# Reshaping a nanobody against a TetR family domain

The target was a TetR family transcriptional regulator C-terminal domain-containing protein from Actinomycetes, and the binder was a nanobody of 125 residues.

Target sequence: MANLADFDSRPGQVRDALSRQHRDWLALIESELRHAVDAGEIAELDTGLVAFQIDAVLAAANTALRLGDEDAVDKVRRVVDGFLAPPR

Starting nanobody: QVQLQESGGGLVQAGGSLRLSCAASGHTSRIRTTGWFRQAPGKEREFVGAINLLLGLTSYADSVKDRFTISRDNAKNTVYLEMNNLKPEDTAVYYCAADTYFNRYPPYEKLYDYWGQGTQVTVSS

Folding the sequences together gives this model.
Amino acid sequence: MANLADFDSRPGQVRDALSRQHRDWLALIESELRHAVDAGEIAELDTGLVAFQIDAVLAAANTALRLGDEDAVDKVRRVVDGFLAPPR
Amino acid sequence: QVQLQESGGGLVQAGGSLRLSCAASGHTSRIRTTGWFRQAPGKEREFVGAINLLLGLTSYADSVKDRFTISRDNAKNTVYLEMNNLKPEDTAVYYCAADTYFNRYPPYEKLYDYWGQGTQVTVSS
Repeated sequence: MANLADFDSRPGQVRDALSRQHRDWLALIESELRHAVDAGEIAELDTGLVAFQIDAVLAAANTALRLGDEDAVDKVRRVVDGFLAPPR
Repeated sequence: QVQLQESGGGLVQAGGSLRLSCAASGHTSRIRTTGWFRQAPGKEREFVGAINLLLGLTSYADSVKDRFTISRDNAKNTVYLEMNNLKPEDTAVYYCAADTYFNRYPPYEKLYDYWGQGTQVTVSS
């Protein structure tokens, strides 16, 4: 059935799986943002851009905490709250 | 370096309720997301739900949505799974798991670094 060349074409499957998990994560954030906007809980926003911003800030928190910055959680929560301002 | 211990499993009648606990010890400050998974005999382990400990965001598998609720008690380093309106198909070993990243998709079990030993839930008809 398969030859070594067919099996060797699979080294990218791990990268593809990691890309799918990240896409699914961003989609989850976008969906939650969309629900919050539709419910009138936060102001209209660019869900794709804000999802990217939230992900980036959380990634920074992961790093900061590993480096011993104990204030990182408060900073991240305040930044995320700022993205999610109530309707005007 | 993180230890997770599930408790609260047992036998319950269909339509009943049960609350599972996932107590964490050790380096608990490294836990970013706590997930619940289950495995019935002869089936693959499946995602039940999770809580992001920074955002407070919960997510659930479609099969348990509206019947199961995840909550936390940070003072006790414990996450709970409240299971209501239980059905025979909910019978499984339930596992809690911890992810050390805040920004990963909760249903992907391969991303969880720490796992409990599991607790049996049996729902009789």

Residues are numbered sequentially along each chain, rather than by an antibody scheme. The site lay on target helices, where the nonpolar Trp25, Leu28, Leu58 and Leu65 mingled with the polar Gln21, Asp55 and Asn62. The binder met it mainly through its CDR2 and CDR3 loops. All structures and outcomes were computed rather than measured, so every effect on binding is a prediction.

## CDR3 and its neighboring loops

Trial 1 changed the binder's arginine 32 to threonine and asparagine 103 to phenylalanine. Arg32, in CDR1, had touched target Leu65, while Asn103, in CDR3, had contacted target Trp25 and Leu58 and hydrogen-bonded to Asp55 and Asn62. Compared with the running best, still the starting design, predicted affinity fell steeply. No reliable pose emerged. Phenylalanine cannot replace an amide's hydrogen bonds, although either swap could have been responsible.

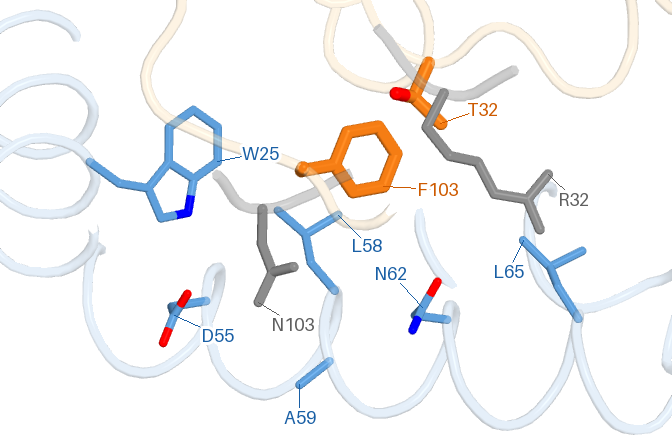
Asparagine 103 to phenylalanine and arginine 32 to threonine near target Asp55, Asn62 and Leu65, with old side chains gray, new ones orange and target residues blue. In every panel, a dashed line is a polar contact in that particular model; some don't hold up in repeat predictions, and the text doesn't count them.

Trial 2 paired phenylalanine 102 to tyrosine with asparagine 103 to phenylalanine. In CDR3, Phe102 had rested against target Leu58, Ala61 and Leu65. Modeling suggested much looser binding, and the binder could not be placed with confidence. The swap shared with trial 1 cast suspicion on position 103 without isolating it.

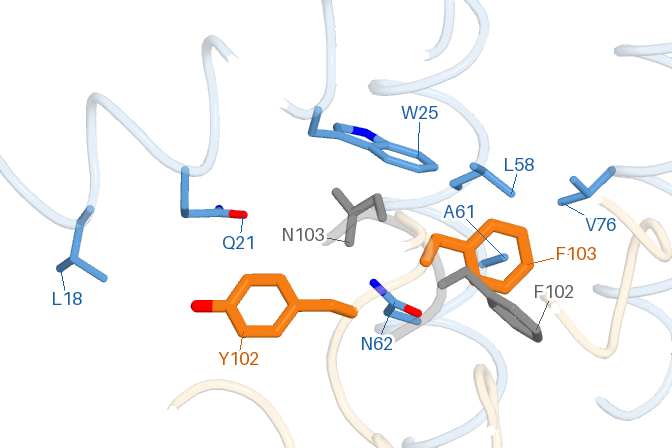
Phenylalanine 102 to tyrosine and asparagine 103 to phenylalanine, overlaid on the earlier pose near target Trp25, Leu58 and Asn62.

Trial 3 changed leucine 111 to phenylalanine, at a CDR3 position touching target Gln21. The swap made little difference to predicted binding and was not kept. The ring also reached target Leu18, but lost contacts elsewhere, including a backbone hydrogen bond to target Gln21, may have offset this.

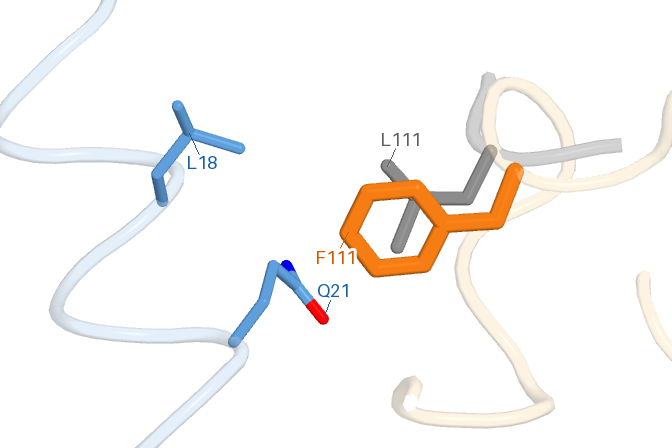
Leucine 111 to phenylalanine beside target Leu18 and Gln21.

Trial 4 changed arginine 104 to isoleucine, where CDR3 had only grazed target Gln21 and Trp25. In short, the prediction was weaker binding. Isoleucine grazed the same residues, but binder Tyr101 and Phe102 lost hydrogen bonds to target Arg66 and Asn62, respectively. The arginine may have supported the loop's shape.

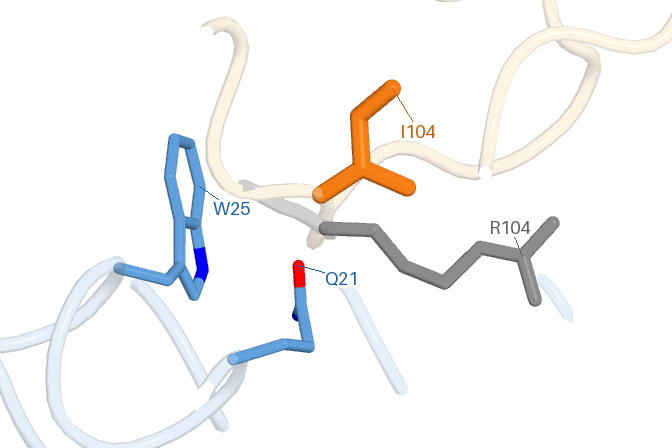
Arginine 104 to isoleucine near target Gln21 and Trp25.

Trial 5 combined leucine 57 to phenylalanine with phenylalanine 102 to arginine. Leu57, in CDR2, had lain against target Leu28 and Glu32, and Phe102 against the patch around target Leu58. Relative to the running best, computed affinity dropped sharply, with no dependable pose. A charge on that nonpolar patch was plausibly costly, though the bulkier residue 57 may have contributed.

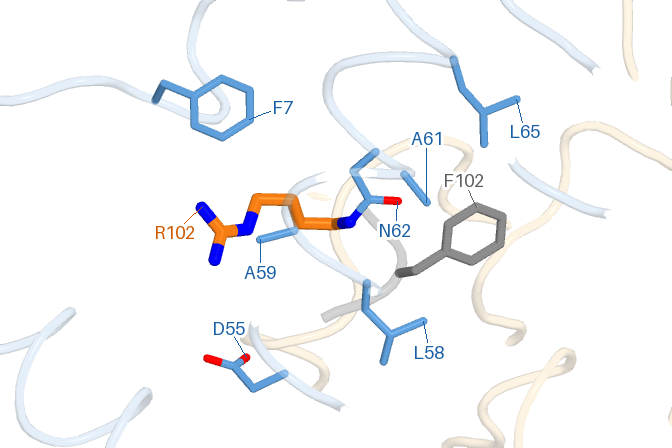
Phenylalanine 102 to arginine among target Leu58, Ala61, Asn62 and Leu65.

## Around target Trp25, Leu58 and Asn62

Trial 6 changed asparagine 52 to histidine, at a CDR2 position that had brushed target Trp25. The modeled complex indicated tighter binding, and this variant became the running best. His52 lightly touched both target Trp25 and Leu58, while packing on target Val73 and Arg66 was lost elsewhere. The ring may have filled space better, but such faint contacts did not clearly explain the gain.

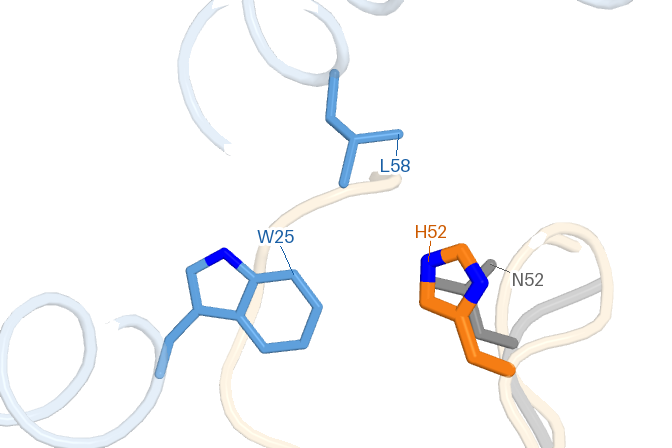
Asparagine 52 to histidine near target Trp25 and Leu58.

Trial 7 changed phenylalanine 102 to alanine, removing a ring that had touched target Leu58, Ala61, Asn62 and Leu65. Predicted binding hardly moved, and the running best stood. Ala102 kept the contact with target Leu58 and the backbone hydrogen bond to Asn62. Binder Arg32 and His52 settled against target Leu65 and Leu58, perhaps compensating for the ring.

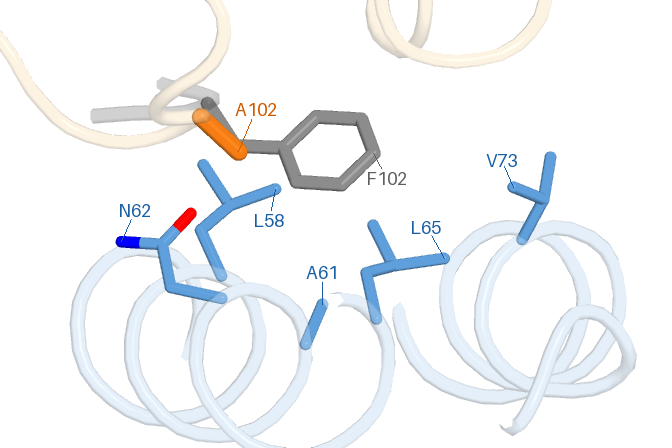
Phenylalanine 102 to alanine beside target Leu58, Ala61, Asn62 and Leu65.

Trial 8 changed tyrosine 101 to arginine, where CDR3 had leaned on target Asn62. The forecast was far weaker binding, and no trustworthy pose was found. Repulsion from the nearby target Arg66 was one possible cause, and loss of aromatic packing another.

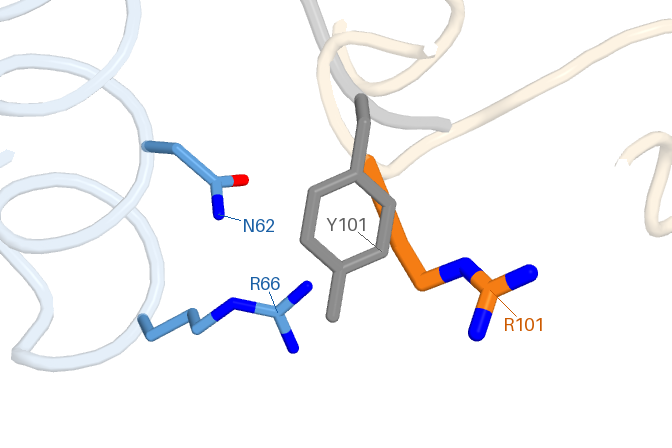
Tyrosine 101 to arginine near target Asn62 and Arg66.

Trial 9 changed leucine 57 to isoleucine, at the CDR2 contact with target Leu28 and Glu32. Predicted affinity roughly matched that of the running best, so leucine stayed. Isoleucine touched the same residues, as befitted a side chain of similar size and hydrophobicity.

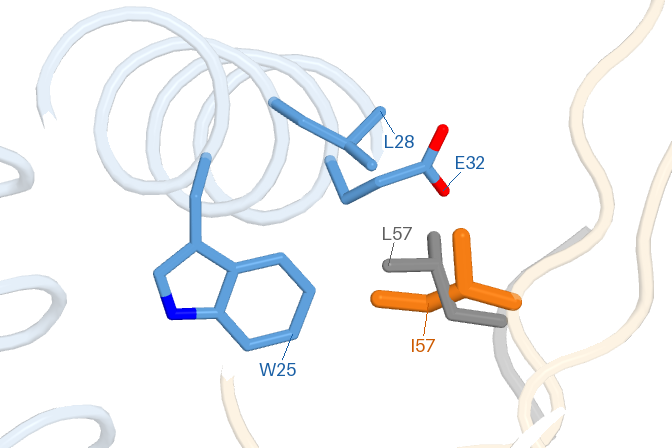
Leucine 57 to isoleucine beside target Trp25, Leu28 and Glu32.

Trial 10 changed arginine 32 to valine and asparagine 103 to valine. Arg32 had skimmed target Leu65 and Val73, while Asn103 had hydrogen-bonded to target Asp55 and Asn62. The model pointed to much looser binding. The pose shifted, leaving Val32 without a stable contact and Val103 touching only target Leu58, and hydrogen bonds to target Gln21 and Asp24 also disappeared. Asn103 may have anchored the loop, though the swaps were not separated.

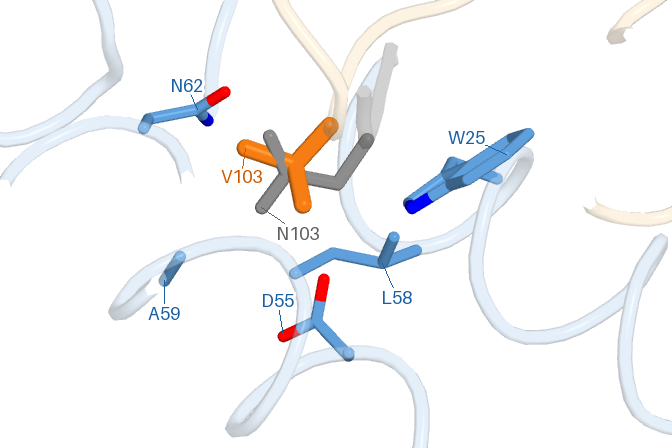
Asparagine 103 to valine among target Trp25, Asp55, Leu58 and Asn62.

Trial 11 changed tyrosine 101 to lysine and lysine 110 to aspartate. These CDR3 residues had touched target Asn62 and Phe7, respectively. Together the swaps hurt predicted binding. Lys101 only grazed target Arg66, Asp110 had no lasting contact, and binder Asn103 lost its hydrogen bond to target Asp55. This fitted a penalty for positive charge at 101, although Asp110 could have shared the blame.

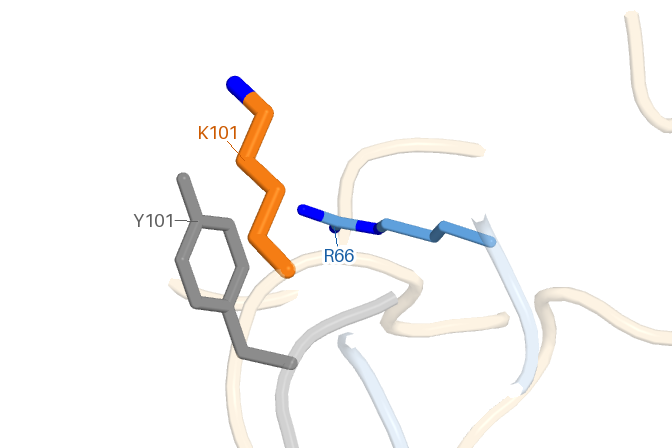
Tyrosine 101 to lysine near target Arg66, with the old binder overlaid on the new pose.

Trial 12 changed phenylalanine 102 to serine, again removing the ring from the patch around target Leu58 and Leu65. The computed verdict was far weaker binding, with no credible pose. Since alanine had been tolerated, small size alone could not explain it. A hydroxyl may have been unwelcome on this nonpolar surface.

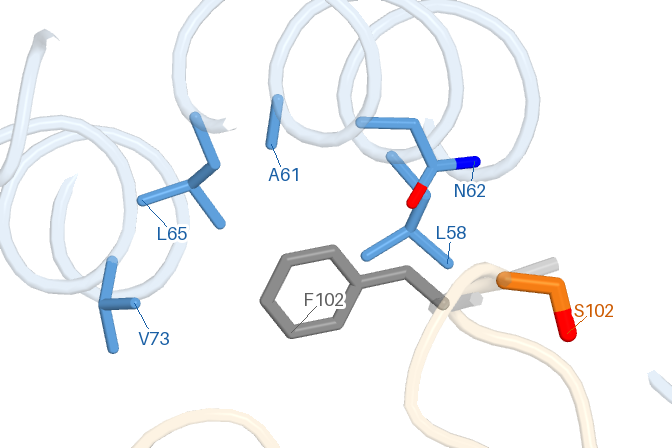
Phenylalanine 102 to serine, overlaid on the earlier pose beside target Leu58, Ala61 and Leu65.

Trial 13 changed phenylalanine 102 to histidine and asparagine 103 to aspartate, altering both that nonpolar contact and the partner of target Asp55 and Asn62. Against the running best, predicted affinity showed a large loss, and the pose was uncertain. Histidine's polarity, repulsion between binder Asp103 and target Asp55, or both could have accounted for it.

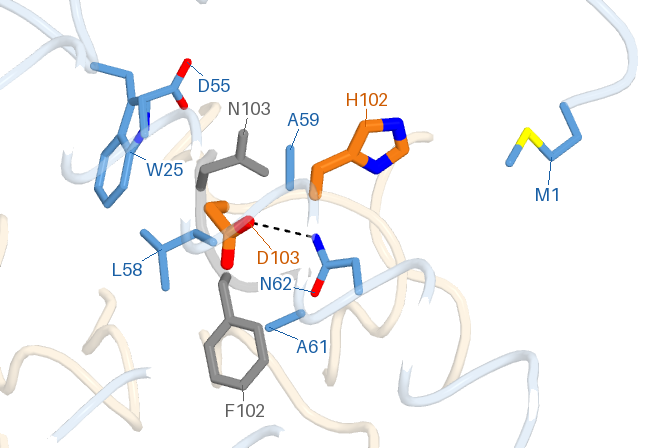
Phenylalanine 102 to histidine and asparagine 103 to aspartate near target Trp25, Asp55, Leu58 and Asn62.

## Along the target helix from Gln21 to Glu32

Trial 14 changed tyrosine 105 to serine, where CDR3 had covered target Gln21, Asp24, Trp25 and Leu28. The modeled complex suggested essentially unchanged binding, and tyrosine was retained. Ser105 no longer reached target Asp24 or Leu28 but kept its other contacts, including the backbone hydrogen bond to Gln21. The ring apparently added little.

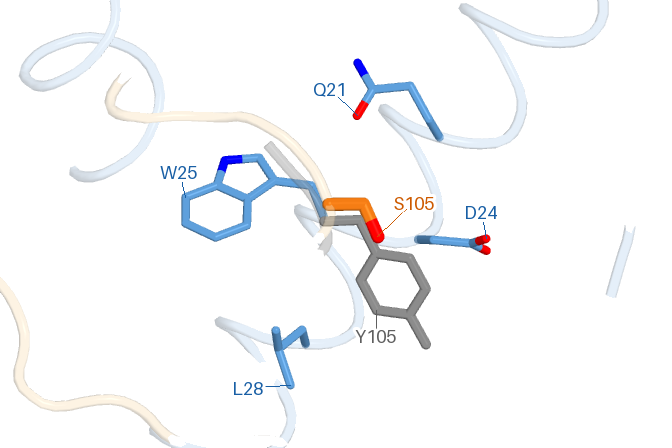
Tyrosine 105 to serine beside target Gln21, Asp24, Trp25 and Leu28.

Trial 15 combined threonine 58 to arginine with leucine 111 to phenylalanine. Thr58, in CDR2, had made no consistent contact, and Leu111 had touched target Gln21. The pair helped predicted binding, and both swaps joined the running best.

Arg58 lightly touched target Glu32, and Phe111 stayed on target Gln21. Binder Leu55 and Ser59 gained contacts with target Ile54 and Leu28, while hydrogen bonds to target Gln21 and Asp24 were lost. Phe111 alone had been neutral in trial 3, so attraction between Arg58 and target Glu32 was a plausible explanation, but the arginine was never tested alone.

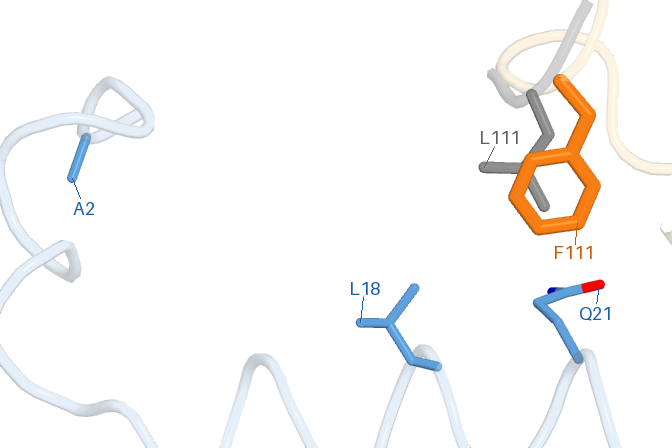
Leucine 111 to phenylalanine near target Ala2, Leu18 and Gln21.

Trial 16 changed leucine 57 to isoleucine and tyrosine 108 to asparagine. Leu57 had touched target Leu28 and Glu32, and Tyr108, in CDR3, target Gln21. The prediction was little change, and neither swap was kept. Ile57 additionally reached target Ile29 and Asn108 hydrogen-bonded to target Gln21, but binder Phe111 lost its contact there, possibly balancing the gains.

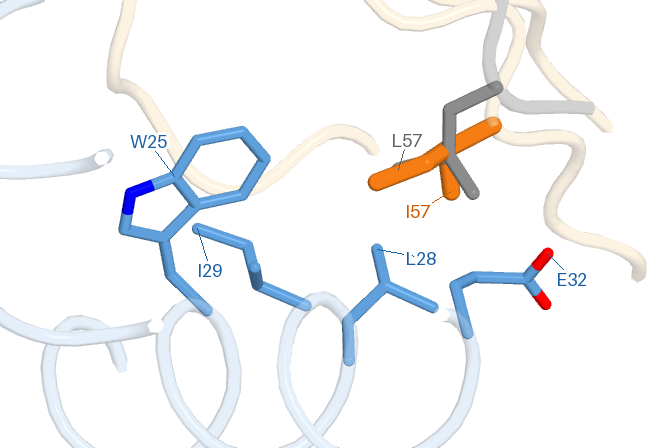
Leucine 57 to isoleucine beside target Leu28, Ile29 and Glu32.

## The whole interface

The best design came from trial 15 and carried asparagine 52 to histidine, threonine 58 to arginine and leucine 111 to phenylalanine. It was predicted to bind far better than the start, with a confidently modeled interface.

Final nanobody: QVQLQESGGGLVQAGGSLRLSCAASGHTSRIRTTGWFRQAPGKEREFVGAIHLLLGLRSYADSVKDRFTISRDNAKNTVYLEMNNLKPEDTAVYYCAADTYFNRYPPYEKFYDYWGQGTQVTVSS

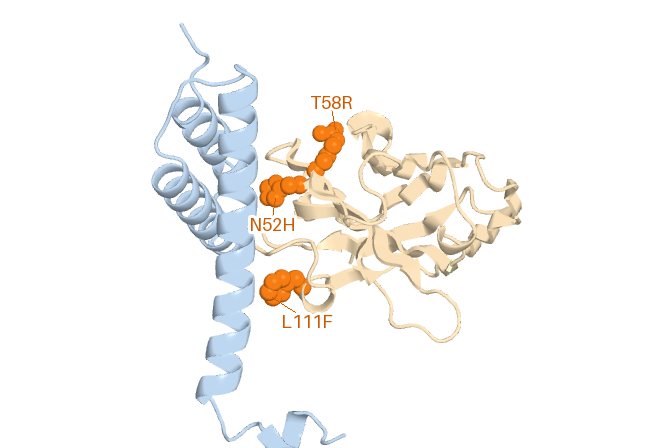
The final complex, with the target pale blue, the binder pale orange and side chains that differ from the start as orange spheres.

The predictions favored an interface built on binder positions 101 to 103. They preferred tyrosine at 101, against target Asn62, and a nonpolar residue at 102, either phenylalanine or alanine, against target Leu58. Asparagine at 103 supplied a neutral amide for target Asp55 and Asn62, and every variant lacking it fared far worse, though each carried a second swap.

Around this core, the models favored histidine at binder position 52 and Arg58 together with Phe111. They accepted leucine or isoleucine at 57, while binder Leu54 and Leu55 provided nonpolar contacts that were never varied. The rings at 105 and 108 appeared replaceable. The changes to avoid, by these predictions, were positive charge at 101, polar or charged side chains at 102, loss of the amide at 103, and isoleucine in place of Arg104.